Target, odorant-binding protein 5 from Osmia: MAVAINAEPDDVYLDLMKDQLIHCAKKNGLTEKTPKEIFYNELERGEEKASCLVECTMKLRSFIKDSKINLDNVQEFLKIVHADEPDLLKQKQKTAVDCFDKVKDIDGCKMAFSYVKCFMEN

Starting design, an 85-residue minibinder: MSENEERFERLARRAKEVMRAAKTGSESYRMIKIGFRLIILDLRQHRSDLANDDSPEAERIKRRIRALLRRLRAAQRRFLARKRR

This is the structural model for those sequences.
Amino acid sequence: MAVAINAEPDDVYLDLMKDQLIHCAKKNGLTEKTPKEIFYNELERGEEKASCLVECTMKLRSFIKDSKINLDNVQEFLKIVHADEPDLLKQKQKTAVDCFDKVKDIDGCKMAFSYVKCFMEN
Amino acid sequence: MSENEERFERLARRAKEVMRAAKTGSESYRMIKIGFRLIILDLRQHRSDLANDDSPEAERIKRRIRALLRRLRAAQRRFLARKRR
Repeated sequence: MAVAINAEPDDVYLDLMKDQLIHCAKKNGLTEKTPKEIFYNELERGEEKASCLVECTMKLRSFIKDSKINLDNVQEFLKIVHADEPDLLKQKQKTAVDCFDKVKDIDGCKMAFSYVKCFMEN
Repeated sequence: MSENEERFERLARRAKEVMRAAKTGSESYRMIKIGFRLIILDLRQHRSDLANDDSPEAERIKRRIRALLRRLRAAQRRFLARKRR
């Protein structure tokens, strides 16, 4: 169940943020792999470069402000992506809040990576 | 170029890409539909962030945002109308 959810919703989010991922990949020296390959491989390993790739991408999407998760902007994004899927929207919005609480005492790139990992795994 | 102009130019490029995808069908229906909604939201946020800035630069950017939003909403309406046939 959790694996199937992560596989399909993750693909739509990556497609929507591909330009940000490409930009941030170049800044972090990850020019030889697709953003999708980098994101999934690094998500499981928690590598420092991948963590900062995630932070860079989230900053360009305005999901991070003042070194903290901007939960309101995450929720607005979810409302748009899942507008036609009200039960899934409700589930994802709850996950976004739960994951926010888990990472509020972490900083920087580690915070961004941990948040996305939490969100994608639940 | 100022930070406000850079932000507008990034949004304008995304807007052009969404409108092109809607014309050519280079993206799925769902992705184009979401794309219109996101760029409209982001442009509205940029305008709102400039609401209390009366400088000539900010006023020019706000006018450009309004013009781009009109184009986007017209393109969005045409896209949605084609899919209902």

The site was a largely helical surface of the target, where hydrophobic L16, F77, I80 and V81 lay among charged residues such as D19, R61 and E85. The binder met it mainly with helix 2, with helix 1 alongside. All structures and changes in binding described here were computed predictions, and none was checked by experiment. Each mutant was built on and compared with the template, the best design up to that point.

R to L at binder position 14 scored far above the starting design. On helix 1, R14 had held a positive charge near target R61. Leucine removed that likely repulsion and packed against target D19. Binder R13 also gained a salt bridge to D19, and binder E17 no longer sat close to that like charge. This mutant became the template.

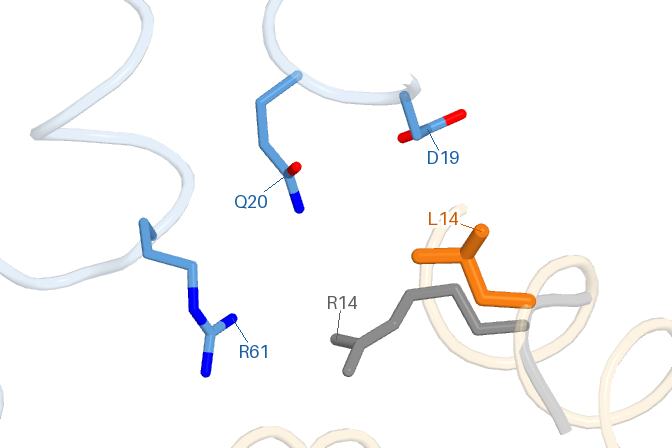
R to L at position 14 near target D19, Q20 and R61, with the old side chain gray, the new one orange and target residues blue. These views use one predicted model apiece and draw its polar contacts as dashes; the text counts only contacts that most of the models share.

L to H at position 14 scored below the template. Histidine only grazed target D19, the bridge from binder R13 disappeared, and binder E17 was again near D19. The polar ring seemed a poorer fit than leucine, which was kept.

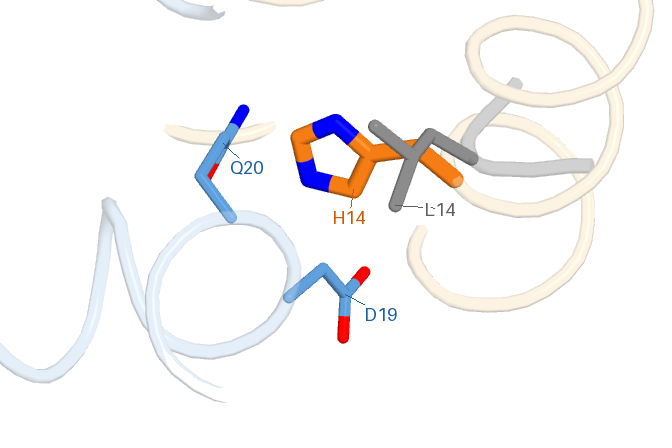
L to H at position 14, beside target D19 and Q20.

A mutant combining R to K at position 30, D to L at position 42 and Q to H at position 45 fell far below the template. These helix 2 residues had all made polar contacts with the target: R30 with E85 and the V81 backbone, D42 with R61, and Q45 with N73. The mutant could not be placed reliably on the target, and the drop could not be assigned to any one mutation.

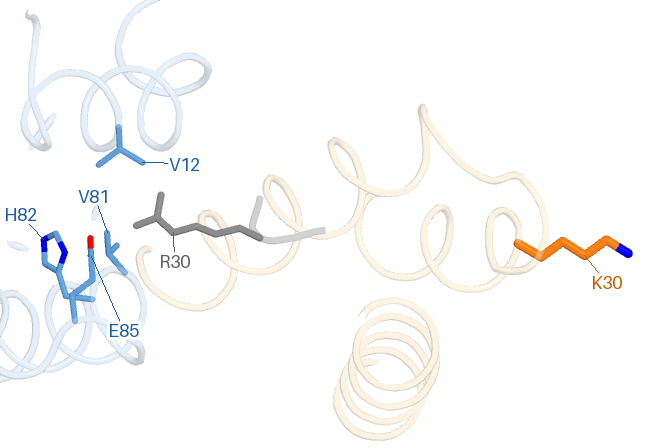
R to K at position 30, with the mutant laid onto the template's pose near target V81, H82 and E85.

On its own, R to H at position 30 scored below the template. Arginine had formed a salt bridge with target E85 and a hydrogen bond to the backbone of target V81. Histidine, shorter and mostly uncharged, made neither and just brushed target D84.

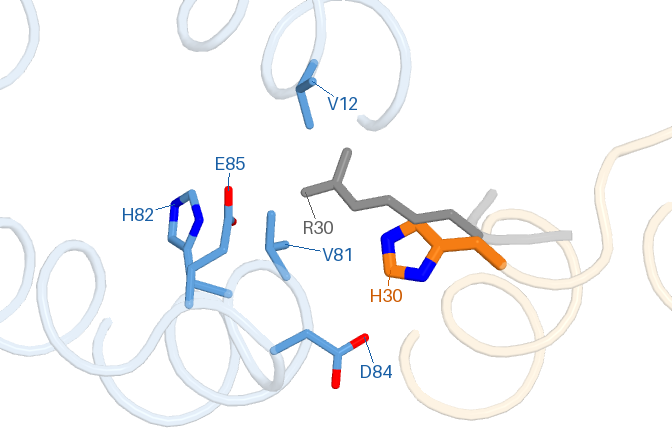
R to H at position 30, near target V81, D84 and E85.

Changing L to M at position 38 put the mutant far below the template. From the middle of helix 2, leucine had packed against target L16, F77 and I80. Methionine kept F77 and I80 but lost L16. Both side chains are hydrophobic, so the patch probably depended on leucine's branched shape.

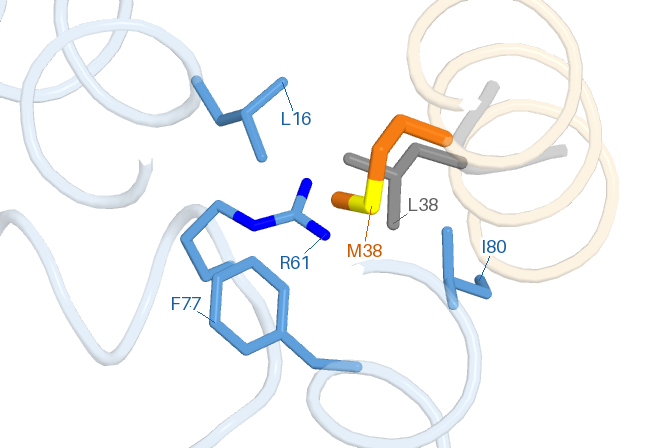
L to M at position 38, among target L16, R61, F77 and I80.

Together, R to Q at position 7, L to Q at position 14 and L to F at position 38 scored far below the template. Binder R7 had hydrogen-bonded to target S62, while the leucines had covered target D19 and the hydrophobic patch. No dependable pose emerged. A polar residue at 14 or a bulky ring at 38 could have hurt, but the effects were not separable.

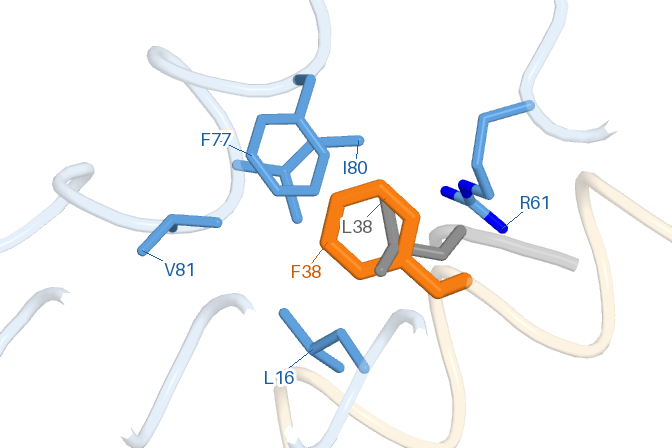
L to F at position 38, with target L16, F77, I80 and V81.

R to E at position 20 scored about level with the template and was not kept. Neither side chain on this part of helix 1 made lasting contact with the target, which probably explained why a charge reversal mattered so little.

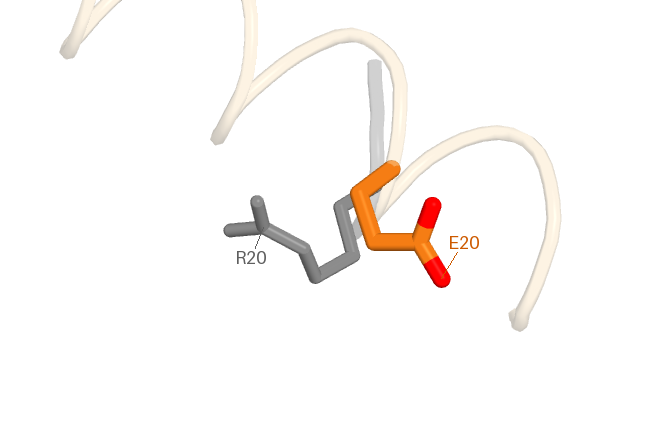
R to E at position 20, with no target residue close enough to draw.

The score for R to E at position 30 was far below the template's. Glutamate gave up arginine's bonds to target V81 and E85 and placed a negative charge near target D84. Binder I34 also lost its packing on V81, and binder R13 its bridge to target D19, although binder Q45 gained packing on target N73. Repulsion from the acidic loop plausibly made this costlier than histidine.

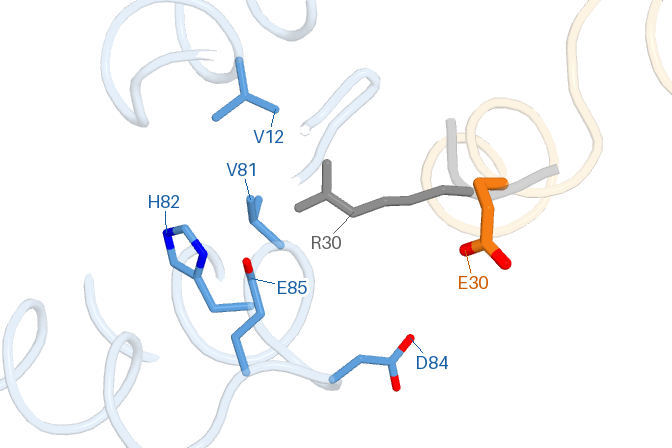
R to E at position 30, facing target V81, D84 and E85.

R to V at position 37 also came in far below the template. Valine still packed on target I80, as arginine had, but binder L41 lost its contact with I80 and binder E17 sat near target D19 again. These shifts only partly explained so large a drop. Valine's shorter reach and weak preference for helices may have contributed.

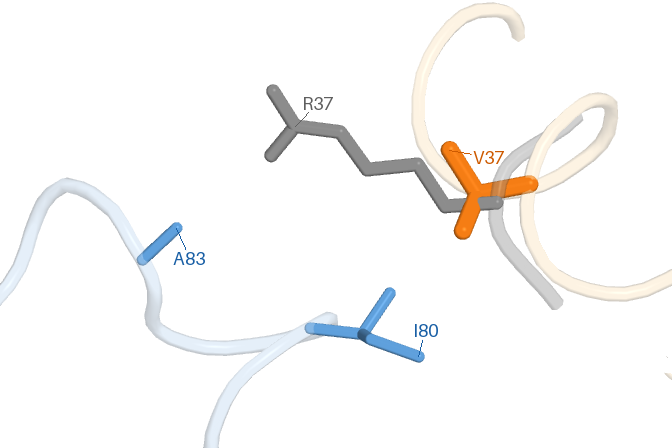
R to V at position 37, next to target I80 and A83.

With L to T at position 14, the mutant scored below the template. Threonine hydrogen-bonded to target D19 in place of leucine's packing, and the bridge from binder R13 was lost. Binder M31 gained packing on target D15, but binder E17 and E27 lay near the like charges of D19 and D15, respectively. As with histidine, a polar side chain appeared less suitable here than a nonpolar one.

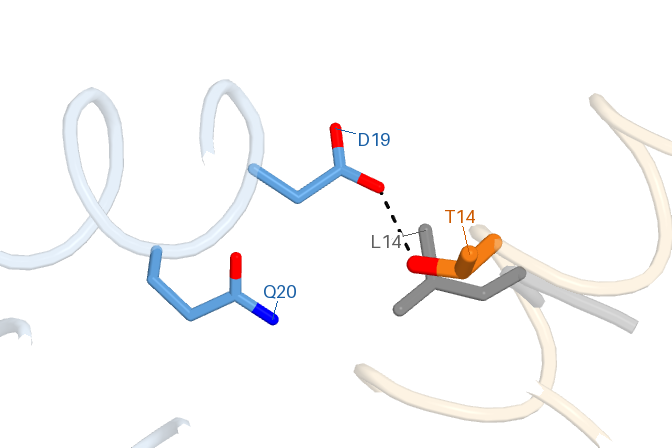
L to T at position 14, beside target D19 and Q20.

D to N at position 42 scored far below the template. Aspartate had formed a salt bridge with target R61, and with asparagine the binder's placement became uncertain. Because the two side chains are nearly the same shape, the negative charge was probably what mattered.

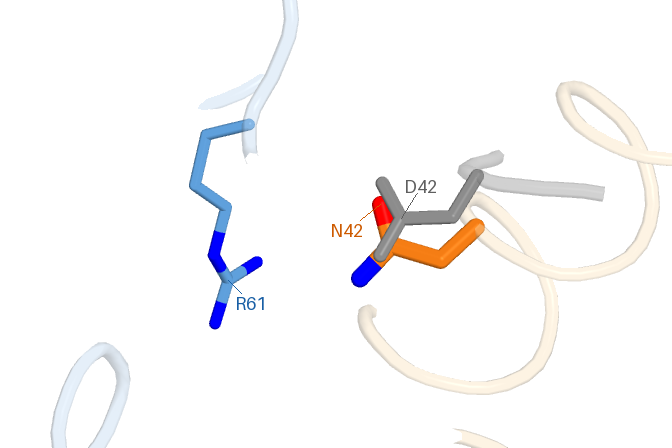
D to N at position 42, opposite target R61.

R to F at position 10 scored above the template. Arginine had packed only on target L60, whereas the ring also lay against target D19, Q20 and H23, apparently filling the space beside helix 1 better. Binder E6 gained a hydrogen bond to target H23 and a salt bridge to target K27, and binder L38 added packing on target R61. The bridges from binder R13 to target D19 and binder K33 to target D84 were lost, suggesting neither was essential. This mutant became the template, carrying F10 and L14.

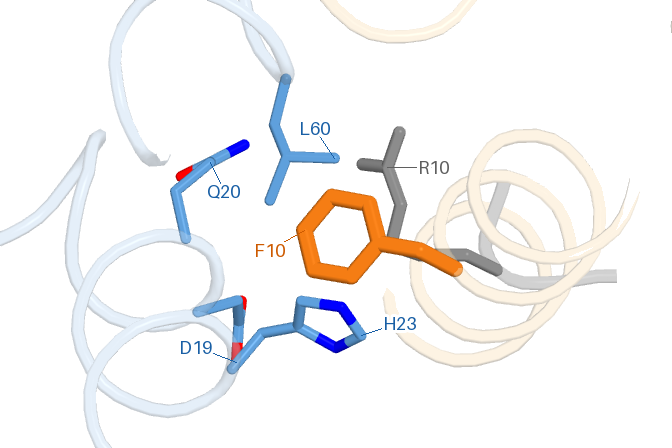
R to F at position 10, among target D19, Q20, H23 and L60.

Y to F at position 29 left the score about even with the new template's. Neither ring engaged the target consistently from this spot on helix 2, so the hydroxyl had no evident interface role. Tyrosine stayed.

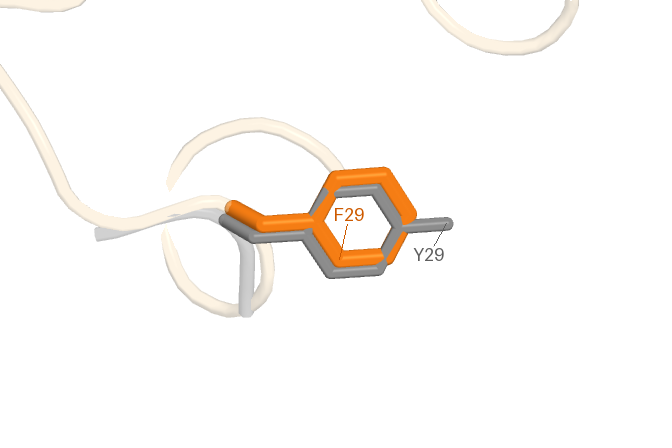
Y to F at position 29, with no target residue near enough to show.

R to Q at position 13 likewise scored on a par with the template and was not adopted. By this stage R13 only skimmed target H23, and glutamine made no persistent contact, so there was apparently little to lose.

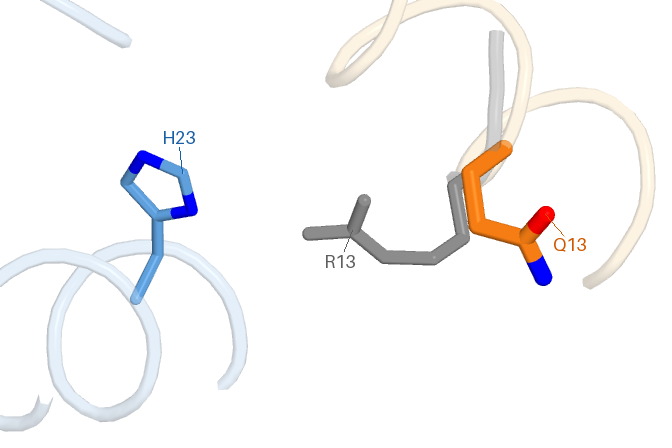
R to Q at position 13, near target H23.

For Q to Y at position 45, the score was about the same as the template's. Tyrosine preserved the packing on target S62 and N73 and exchanged a hydrogen bond to N73 for one to target E76. The trade seemed roughly even, and glutamine was retained.

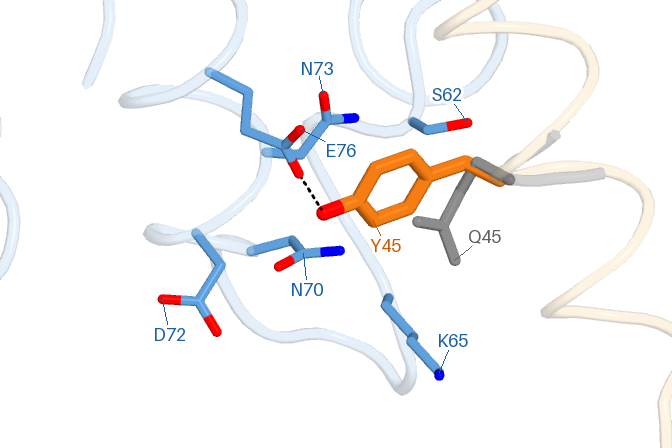
Q to Y at position 45, near target S62, N73 and E76.

A mutant with L to F at position 41, Q to N at position 45 and P to G at position 56 scored above the template. F41 kept leucine's packing on target E76 and I80 and extended it to N73. N45 still packed on target S62 and hydrogen-bonded to N73, but no longer packed against N73. Position 56, on helix 3, stayed out of regular contact with the target. The wider coverage by F41 was a plausible contributor, though none of these mutations was tested alone. All were carried forward.

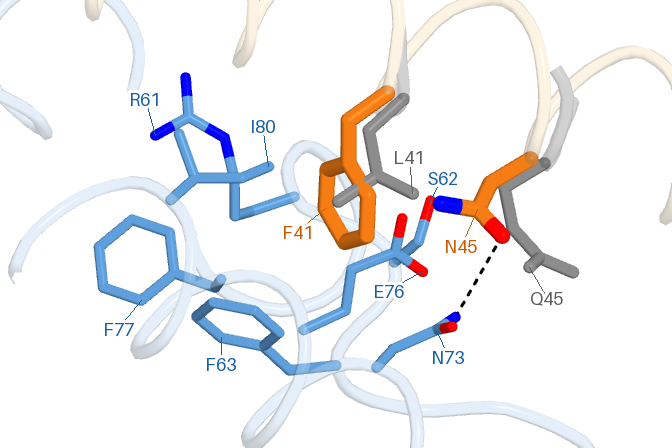
L to F at position 41 and Q to N at position 45, near target S62, N73, E76 and I80.

That mutant was the best design overall. It carried F10, L14, F41, N45 and G56, scored far above the starting design, and had a confidently predicted interface.

Final design: MSENEERFEFLARLAKEVMRAAKTGSESYRMIKIGFRLIIFDLRNHRSDLANDDSGEAERIKRRIRALLRRLRAAQRRFLARKRR

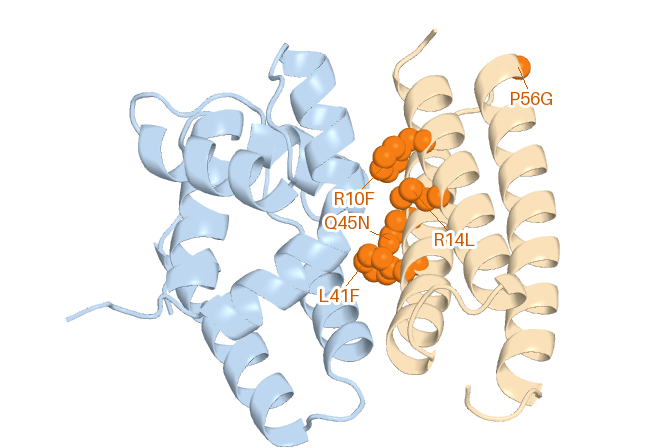
The final complex, with the target pale blue, the binder pale orange and side chains that differ from the start as orange spheres.

Overall, the predictions favored well-fitted nonpolar packing flanked by matched charges. On binder helix 1, they preferred leucine at 14 against target D19 and an aromatic ring at 10 across target D19, Q20, H23 and L60. On helix 2, they preferred leucine at 38 on target L16, F77 and I80, and arginine over valine at 37 beside I80. Phenylalanine at 41 was supported only in combination. The main charged anchors appeared to be binder R30, reaching target E85 and the V81 backbone, and binder D42, paired with target R61.

The computed results argued against positive or polar residues at 14, histidine or an acid at 30, loss of the charge at 42, and even a conservative change to methionine at 38. Binder positions 13, 20, 29 and 45 tolerated the single mutations tried there, but none of those offered a predicted gain in binding.